Side chains at the interface between a minibinder and a carboxylesterase

The target was a carboxylesterase from Pseudomonadota.

Target sequence: MTLETIEIDPGETPSGSVIWLHGLGADGHDFEPIVPELNLDVPIRFVFPHAPERSVTINGGMEMRAWYDIDPGSPLSGTDDIRSSATAVQELVEVENRNGIPTNRIVLAGFSQGGVVALHLGLRAESRFAGLMALSTYVHDHEHVGNEVSFVSIDTPIFMAHGIADPMIPITRAVTSREALTALNYQVDWREYGMGHQVCPEELVDIKGFLERVLS

Starting minibinder sequence: NESGKYPYVVTDSVFHPFLQEHAERFGEATEETKKIFKKSMERAKKIVYGYRRARGKSGNPAEVYREYQRLIREEKERYLEEAREAIERMQ

A model of the two together, with the target as the first chain:
């Protein structure tokens, strides 16, 4: 069953598309309002899937939309959930392909938990994405990611952005993730902002720049 | 420049502090506190969406952001008090 989505079409033939994954407890509407704020000069289609609802261990078993469970006592226990979520997102990539948008004209974007899944899929894909946008996030199991990356993904432009004062995901996790990717020869466009676990107006300008570079 | 001071707030950042403080004060969720949480999150989402609309239209973004911060703090306090009352009734 394909994930439910919120979709925004540009009103003309798209130059490419973005599949944008929300963070823990949010839904596909969370980033929908960002699209007009980007003020894009290139026609880009946006796809915002809703994560399935799941019981989340770190949150006392509260049910919310989550791409994977988080258990502090077992940090790698969410790996199977991440793989399942990446498979579900790959189905959306295939829908875009059937609608005439090839994988190399698709950006995978994600915020926080959604960024983990976007990186998981994008680094392992058998066809290169146009770009990866990893917002306020990290690489799951960064010490071993090199065992699973695909050859074609090496050329994928990666945008990574983080708040210096992020209390939810300390910037040191994102820095460690960047260093792991750089050691594997990925090119990372890295940005830091004076903010917490958020997206700021300067970041939106930088996101516009990245999207227009990789999808024009 | 001032652009980094008034963020586009994502709901991820709102929900975590509510639940973290719930766990610290009360431990694991009950069926009653889960219902209270769900209603609180509906109200918190409305606050976030109102902030997003106002920040894009206001000539005073600092005031808009401070009002948002106040409303979210009040909603968290409301949630935690309702949860406390529900837990005490189960004693």
């Amino acid at each position: 069953m394909t994930l439910e989505t919120i979709e925004i079409d540009p009103g003309e033939t798209p130059s490419g598309s973005v599949i944008w994954l929300h963070g823990l407890g949010a839904d596909g509407h969370d980033f929908e309002p960002i699209v007009p704020e980007l003020n894009l000069d290139v026609p880009i289609r946006f796809v915002f899937p809703h994560a399935p609802e799941r019981s989340v261990t770190i949150n006392g078993g509260m049910e919310m939309r989550a791409w994977y469970d988080i258990d502090p006592g077992s940090p790698l226990s969410g790996t199977d959930d991440i793989r399942s979520s990446a498979t579900a997102v790959q189905e959306l990539v295939e829908v875009e392909n059937r609608n005439g948008i090839p994988t190399n004209r698709i950006v995978l974007a994600g915020f926080s938990q959604g960024g983990v899944v976007a990186l998981h899929l994008g680094l392992r894909a058998e066809s290169r994405f146009a770009g990866l946008m990893a917002l306020s996030t990290y690489v799951h199991d960064h010490e071993h990611v090199g065992n699973e990356v695909s050859f074609v993904s090496i050329d994928t432009p990666i945008f990574m952005a983080h708040g210096i004062a992020d209390p939810m995901i300390p910037i040191t996790r994102a820095v460690t993730s960047r260093e792991a990717l750089t050691a594997l020869n990925y090119q990372v466009d890295w940005r830091e902002y004076g903010m917490g676990h958020q997206v700021c107006p300067e970041e939106l300008v930088d996101i516009k720049g990245f999207l227009e570079r990789v999808l024009s | 420049n001032e652009s980094g001071k008034y963020p586009y707030v994502v709901t991820d950042s709102v929900f975590h502090p509510f639940l973290q403080e719930h766990a610290e004060r009360f431990g694991e969720a009950t069926e009653e506190t889960k219902k209270i949480f769900k209603k609180s999150m509906e109200r918190a989402k409305k606050i976030v969406y109102g902030y997003r609309r106002a920040r894009g239209k206001s000539g005073n973004p600092a005031e808009v952001y401070r009002e948002y911060q106040r409303l979210i703090r009040e909603e968290k306090e409301r949630y935690l008090e309702e949860a406390r009352e529900a837990i005490e009734r189960m004693q």

All structures and outcomes here were computed rather than measured, so even the most believable effect on binding remains a prediction.

The first trial made the edit V10W in a binder loop, and predicted affinity was lower. Val10 had rested against the target's Phe31 and Phe111. Tryptophan kept Phe31 and reached the target's Asp30, Gln198 and Val199, but left Phe111. Elsewhere, binder Tyr8 lost its backbone hydrogen bond to target Val199, binder Asp12 its hydrogen bond to target Ser112, and binder Arg55 its salt bridge to target Glu37. The large ring probably fitted only by displacing its neighbours, and the edit was dropped.

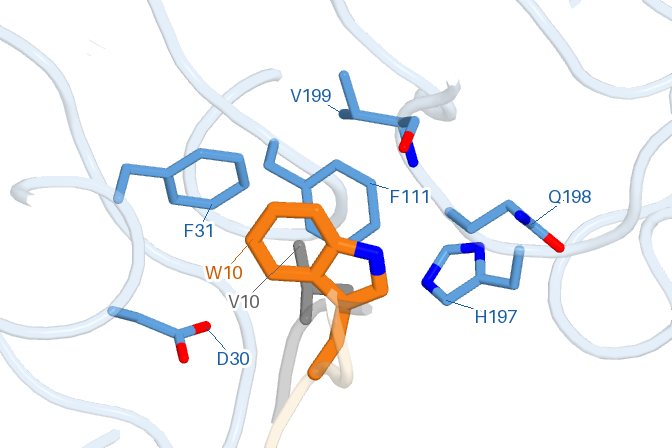
V10W, with the old side chain in gray, the new one in orange, and target residues including Phe31, Phe111 and Val199 in blue. Only one of the repeated predictions is pictured each time, with dashes for its possible hydrogen bonds; the description keeps to bonds found in a majority of the models.

The second trial, G4V, ranked about the same as the starting design. In this loop near the binder's amino terminus, glycine and valine alike only grazed target Pro201. A hydrophobic side chain generally helps when it becomes buried, and this one found little to cover. Gly4 stayed.

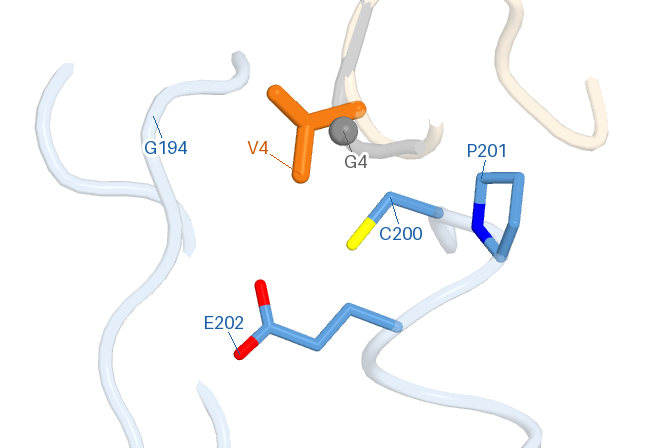
G4V beside target Cys200, Pro201 and Glu202.

With A29S, the third trial left predicted affinity essentially unchanged. Ala29, in the loop between the binder's first and second helices, had leaned on target Met62, whereas the more polar serine hardly met it. Binder Tyr8 also lost its packing against target Val199. These losses were apparently tolerable, but with nothing gained, alanine was retained.

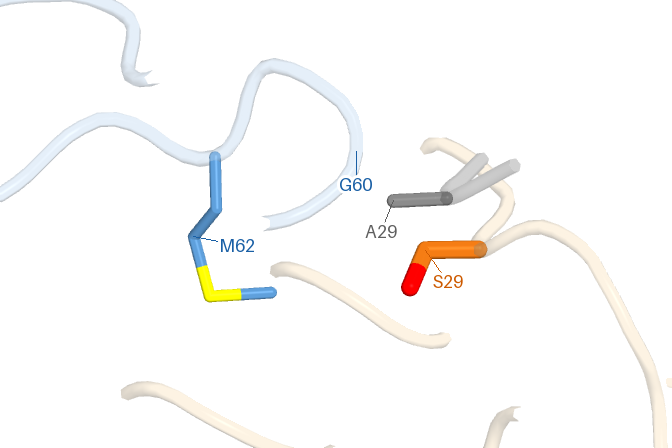
A29S with target Gly60 and Met62.

The fourth trial introduced Y65S in the binder's third helix, and the ranking held roughly steady. Neither residue made lasting contact with the target, which probably explains why removing a whole aromatic ring mattered so little. Contact between binder Phe15 and target Gly25 disappeared without evident cost. The edit was not kept.

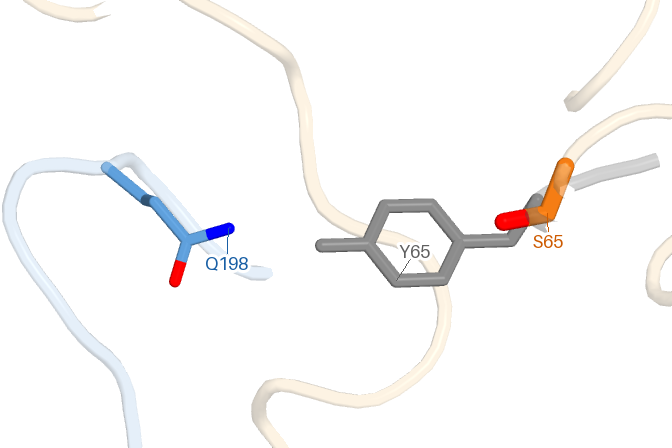
Y65S shown with target Gln198.

In the fifth trial, K34L in the binder's second helix ranked worse. Lysine had lain against target Met62, and leucine touched both that residue and target Gly60. However, the binder's Leu19 and Ala29 both lost contact with Met62. Leucine ordinarily suits a methionine partner, but here it may have disturbed the group of side chains already sharing that surface. Lys34 remained.

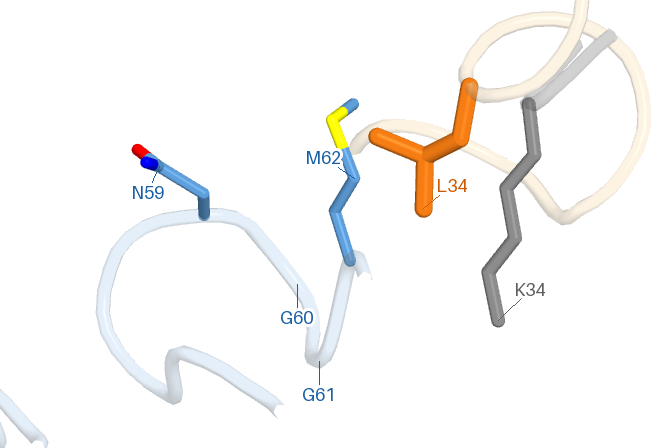
K34L alongside the target stretch from Asn59 to Met62.

The sixth trial combined Y8D/H16R, and predicted affinity came out lower. From its binder loop, Tyr8 had contacted the target's Phe31, Ile34 and Val199 and hydrogen-bonded to the target backbone at Asp30 and Val199. Aspartate gave all of this up and put a negative charge near target Glu37. In the binder's first helix, His16 had touched target Leu24 and Met168, while arginine kept only Met168. Binder Asp12 gained contact with Leu24, but binder Pro7 left target Gln198 and binder Arg55 lost its salt bridge. Lost hydrophobic burial and charge repulsion at position 8 offer a likely explanation, although neither edit was tested alone. Both were discarded.

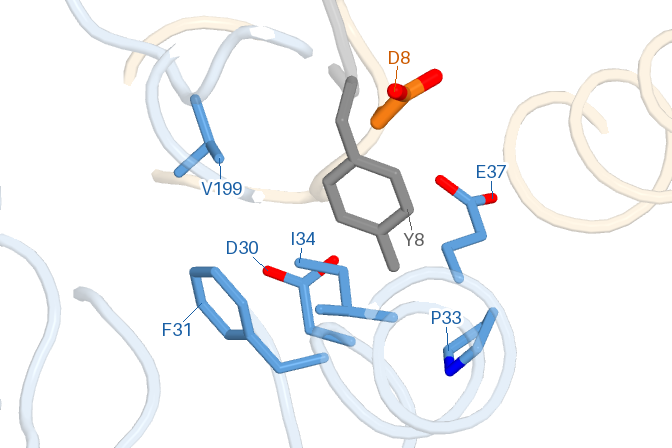
Y8D among target Phe31, Ile34, Glu37 and Val199.

V10N, the seventh trial, ranked worse than the starting design, which was still the best design so far. Asparagine met the same target residues as valine, Phe31 and Phe111, so the contacts alone did not explain the result. One possibility is that the amide paid a price for leaving water and found no hydrogen-bond partner between the aromatic rings. Valine was kept.

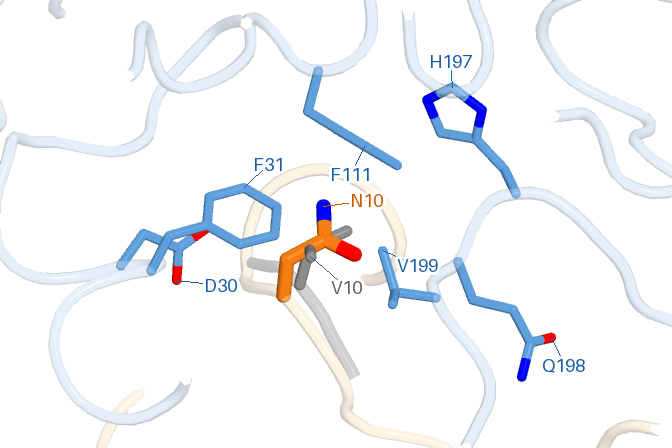
V10N near target Phe31, Phe111 and Gln198.

The eighth trial paired V10T/T11Q and gave about the same predicted affinity. Threonine, close to valine in shape, preserved the contacts with target Phe31 and Phe111 and added target Gln198. In the binder's first helix, Thr11 had touched target Asp30 and hydrogen-bonded to it through both side chain and backbone. Glutamine kept the backbone bond, reached target Ala26 and bonded to the backbone of target Asp27. Binder Asp12 also met target Leu24, and binder Lys34 formed a salt bridge with target Glu63. The edits may each have been neutral or may have offset one another. Neither was carried forward.

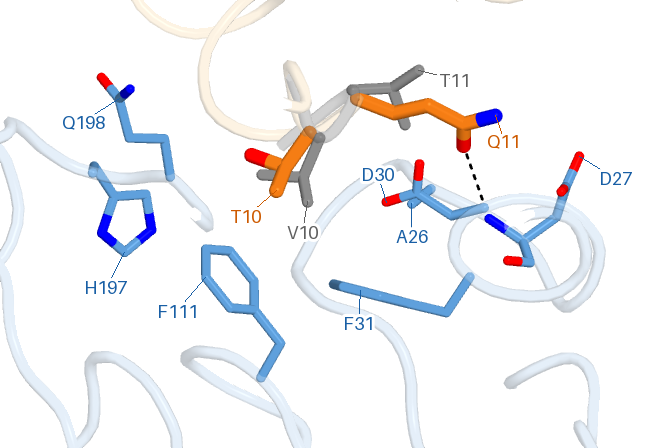
V10T/T11Q with target Ala26, Asp27, Asp30, Phe31 and Phe111.

The ninth trial made R55V in the binder's second helix, with no appreciable change in rank. Arginine had formed a salt bridge with target Glu37, whereas valine had no persistent partner. Meanwhile, binder Lys34 gained a salt bridge with target Glu63. That pairing may have compensated, or the original bridge may have been worth little, as is common for charges exposed to water. Arg55 stayed in place.

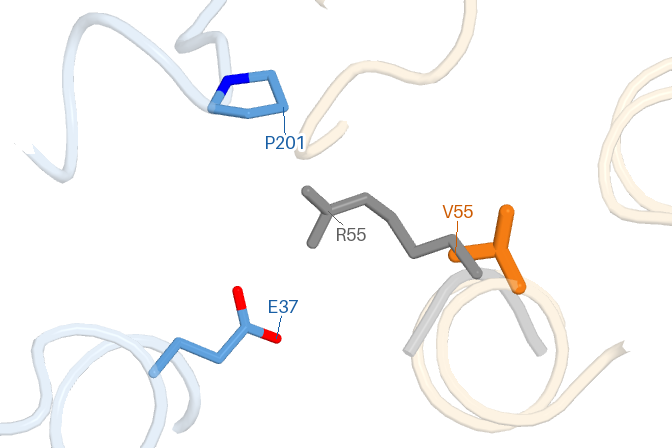
R55V shown with target Glu37 and Pro201.

Predicted affinity after Y8I, the tenth trial, was about level with the start. Isoleucine gave up tyrosine's contacts with the target's Asp30, Phe31 and Ile34, but held the backbone hydrogen bond to target Val199 and settled against it and the target's Cys200, Pro201 and Leu204. Elsewhere, binder Asp12 and Tyr49 picked up target Leu24 and Asp30 respectively, while binder Phe15 left target Gly25. Taken with the aspartate variant, this suggested that position 8 needed hydrophobic bulk more than tyrosine specifically. The edit was not adopted.

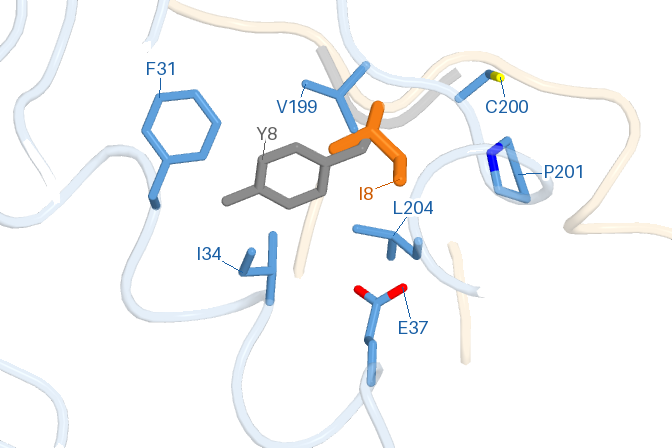
Y8I among target Phe31, Ile34, Val199, Pro201 and Leu204.

The eleventh trial made T11M/D12S in the binder's first helix, and the design ranked better. Methionine lost threonine's side-chain hydrogen bond to target Asp30 but preserved the packing and the backbone bond. Binder Asp12 had touched the target's Gly23 and Phe111 and hydrogen-bonded to its Ser112 and His197; serine simply lay against target Gly23 and Leu24. Nearby, binder Val10 gained target Gln198 and Val199, and binder Ser13 bonded to the backbone of target His197. The segment may have seated more snugly, though neither edit could be credited separately. The pair was carried forward in the new best design so far.

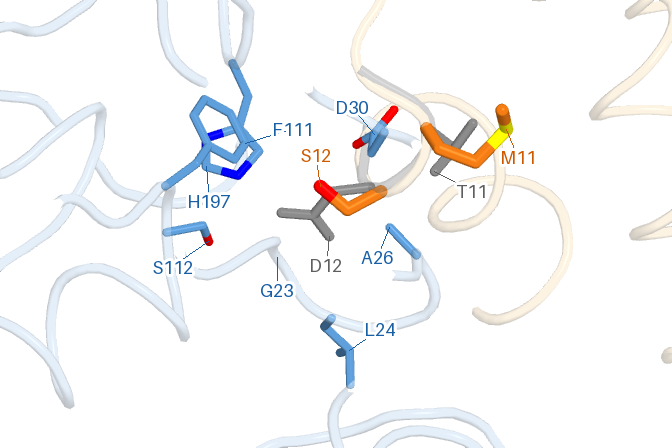
T11M/D12S with target Gly23, Leu24, Asp30, Ser112 and His197.

Adding A23M in the twelfth trial gave higher predicted affinity. Ala23, further along the binder's first helix, had touched only target Asn59, while methionine extended to Gly60 in the same target loop. Binder Ser13 also gained packing against target His197 and a hydrogen bond to target Gln198. Glycine leaves its backbone accessible, and a long, flexible side chain plausibly covered surface that alanine could not reach. Met23 joined the best design so far.

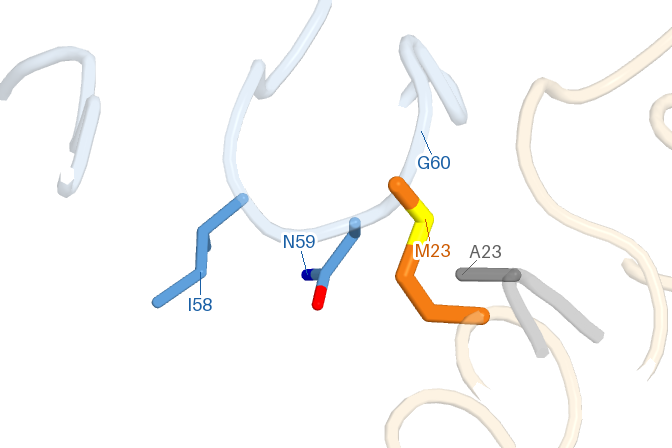
A23M beside target Ile58, Asn59 and Gly60.

The thirteenth trial, A29L, ranked worse. In the best design so far, binder Ala29 contacted target Met62 and shared a backbone hydrogen bond with target Gly60. Leucine kept the contact but lost the bond. Binder Leu19 also came away from target Met62 and Met64, and binder Met11 from target Ala26. New hydrogen bonds from binder Lys34 and Lys38 to the target backbone did not make up the difference. Since serine had been tolerated earlier, size was the likely problem, with leucine crowding a closely fitting loop. Alanine was retained.

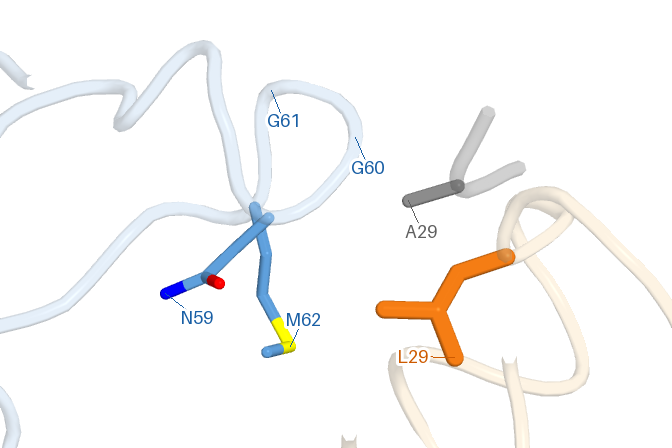
A29L against the target stretch from Asn59 to Met62.

For S13L, the fourteenth trial, predicted affinity was lower. Ser13, in the binder's first helix, had nestled against target His197 and hydrogen-bonded to its backbone and to target Gln198. Leucine, which has no hydroxyl, made neither bond and only brushed His197. Binder Val10 also lost a backbone hydrogen bond to Gln198. The site appeared to suit a small polar residue, and serine stayed.

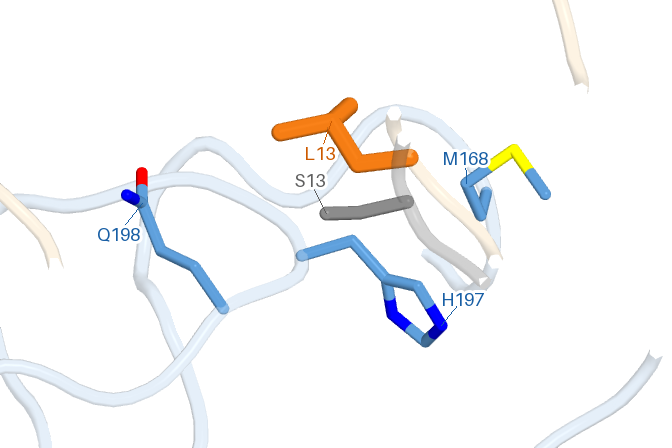
S13L near target Met168, His197 and Gln198.

In the fifteenth trial, S12E ranked better than the best design so far. Glutamate kept serine's contacts with target Gly23 and Leu24, added the target's Met168 and His197, and hydrogen-bonded to target Ser112 and His197. Binder Ser13 lost its packing against His197 and its bond to target Gln198. The edit restored the hydrogen bonds of the original aspartate, and the extra methylene may have let the carboxylate reach these partners while the chain packed more fully. Glutamate and aspartate were never compared in otherwise identical designs, however. Glu12 was carried forward.

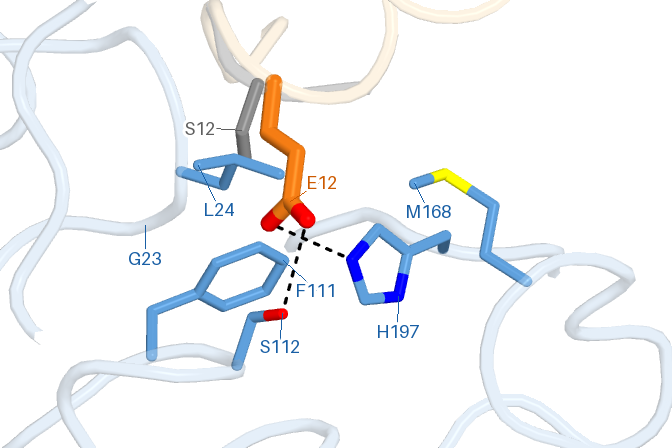
S12E among target Gly23, Leu24, Ser112, Met168 and His197.

The sixteenth trial combined M11S/Y79M, and predicted affinity was far lower. Binder Met11 had covered target Ala26 and Asp30. Serine kept the backbone hydrogen bond to Asp30 and added a side-chain bond, but lost that packing. In the binder's third helix, Tyr79 had only skimmed target Met62, and methionine made no stable contact. Binder Ser13 also lost its bond to target His197, while binder Leu19 and Met23 left target Met64 and Gly60 respectively. Lost packing at position 11 could explain the drop, but so could altered support for the binder's helices after removal of Tyr79. Neither edit was kept.

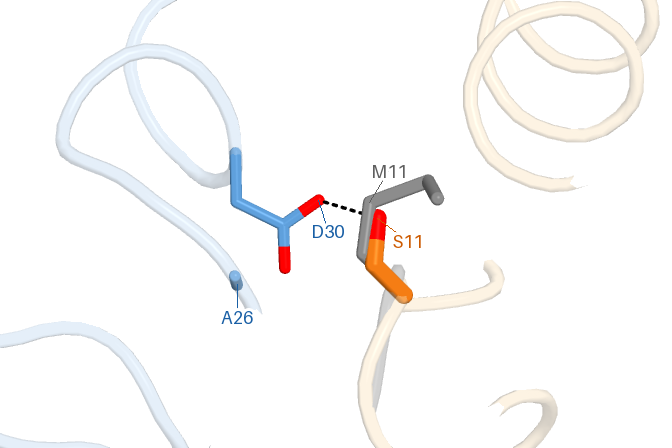
M11S with target Ala26 and Asp30.

The best design overall came from the fifteenth trial. It carried T11M/D12E/A23M relative to the start, ranked far better than the start, and had a confidently predicted interface.

Final minibinder sequence: NESGKYPYVVMESVFHPFLQEHMERFGEATEETKKIFKKSMERAKKIVYGYRRARGKSGNPAEVYREYQRLIREEKERYLEEAREAIERMQ

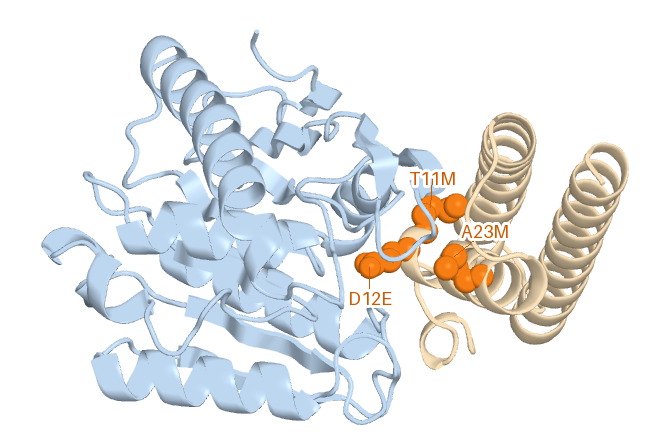
The whole final complex, with the target in pale blue, the binder in pale orange and the side chains of T11M/D12E/A23M as orange spheres.

Against this target, the predictions favored an interface carried by the binder's first helix and the loop before it. In that helix, they favored glutamate at position 12 to reach target Ser112 and His197, a small hydrogen-bonding serine at 13, and methionine at 23 to cover target Asn59 and Gly60. Methionine at 11, over target Ala26 and Asp30, belonged to the best designs, though it was only ever changed alongside another edit. In the loop, position 8 suited a sizeable hydrophobic residue, tyrosine or isoleucine, with its backbone bonded to target Val199. Position 10 suited a compact branched residue, valine or perhaps threonine, against target Phe31 and Phe111.

Around target Met62, the predictions favored keeping binder position 29 small and retaining Lys34, with binder Leu19 and Phe37 completing the packing. Binder Lys45 and Arg52 paired with target Asp27 and Asp30 but were never varied, while the edits at binder positions 4, 55 and 65 made little difference. The choices to avoid were tryptophan or asparagine at 10, leucine at 13, 29 or 34, and the combinations Y8D/H16R and especially M11S/Y79M.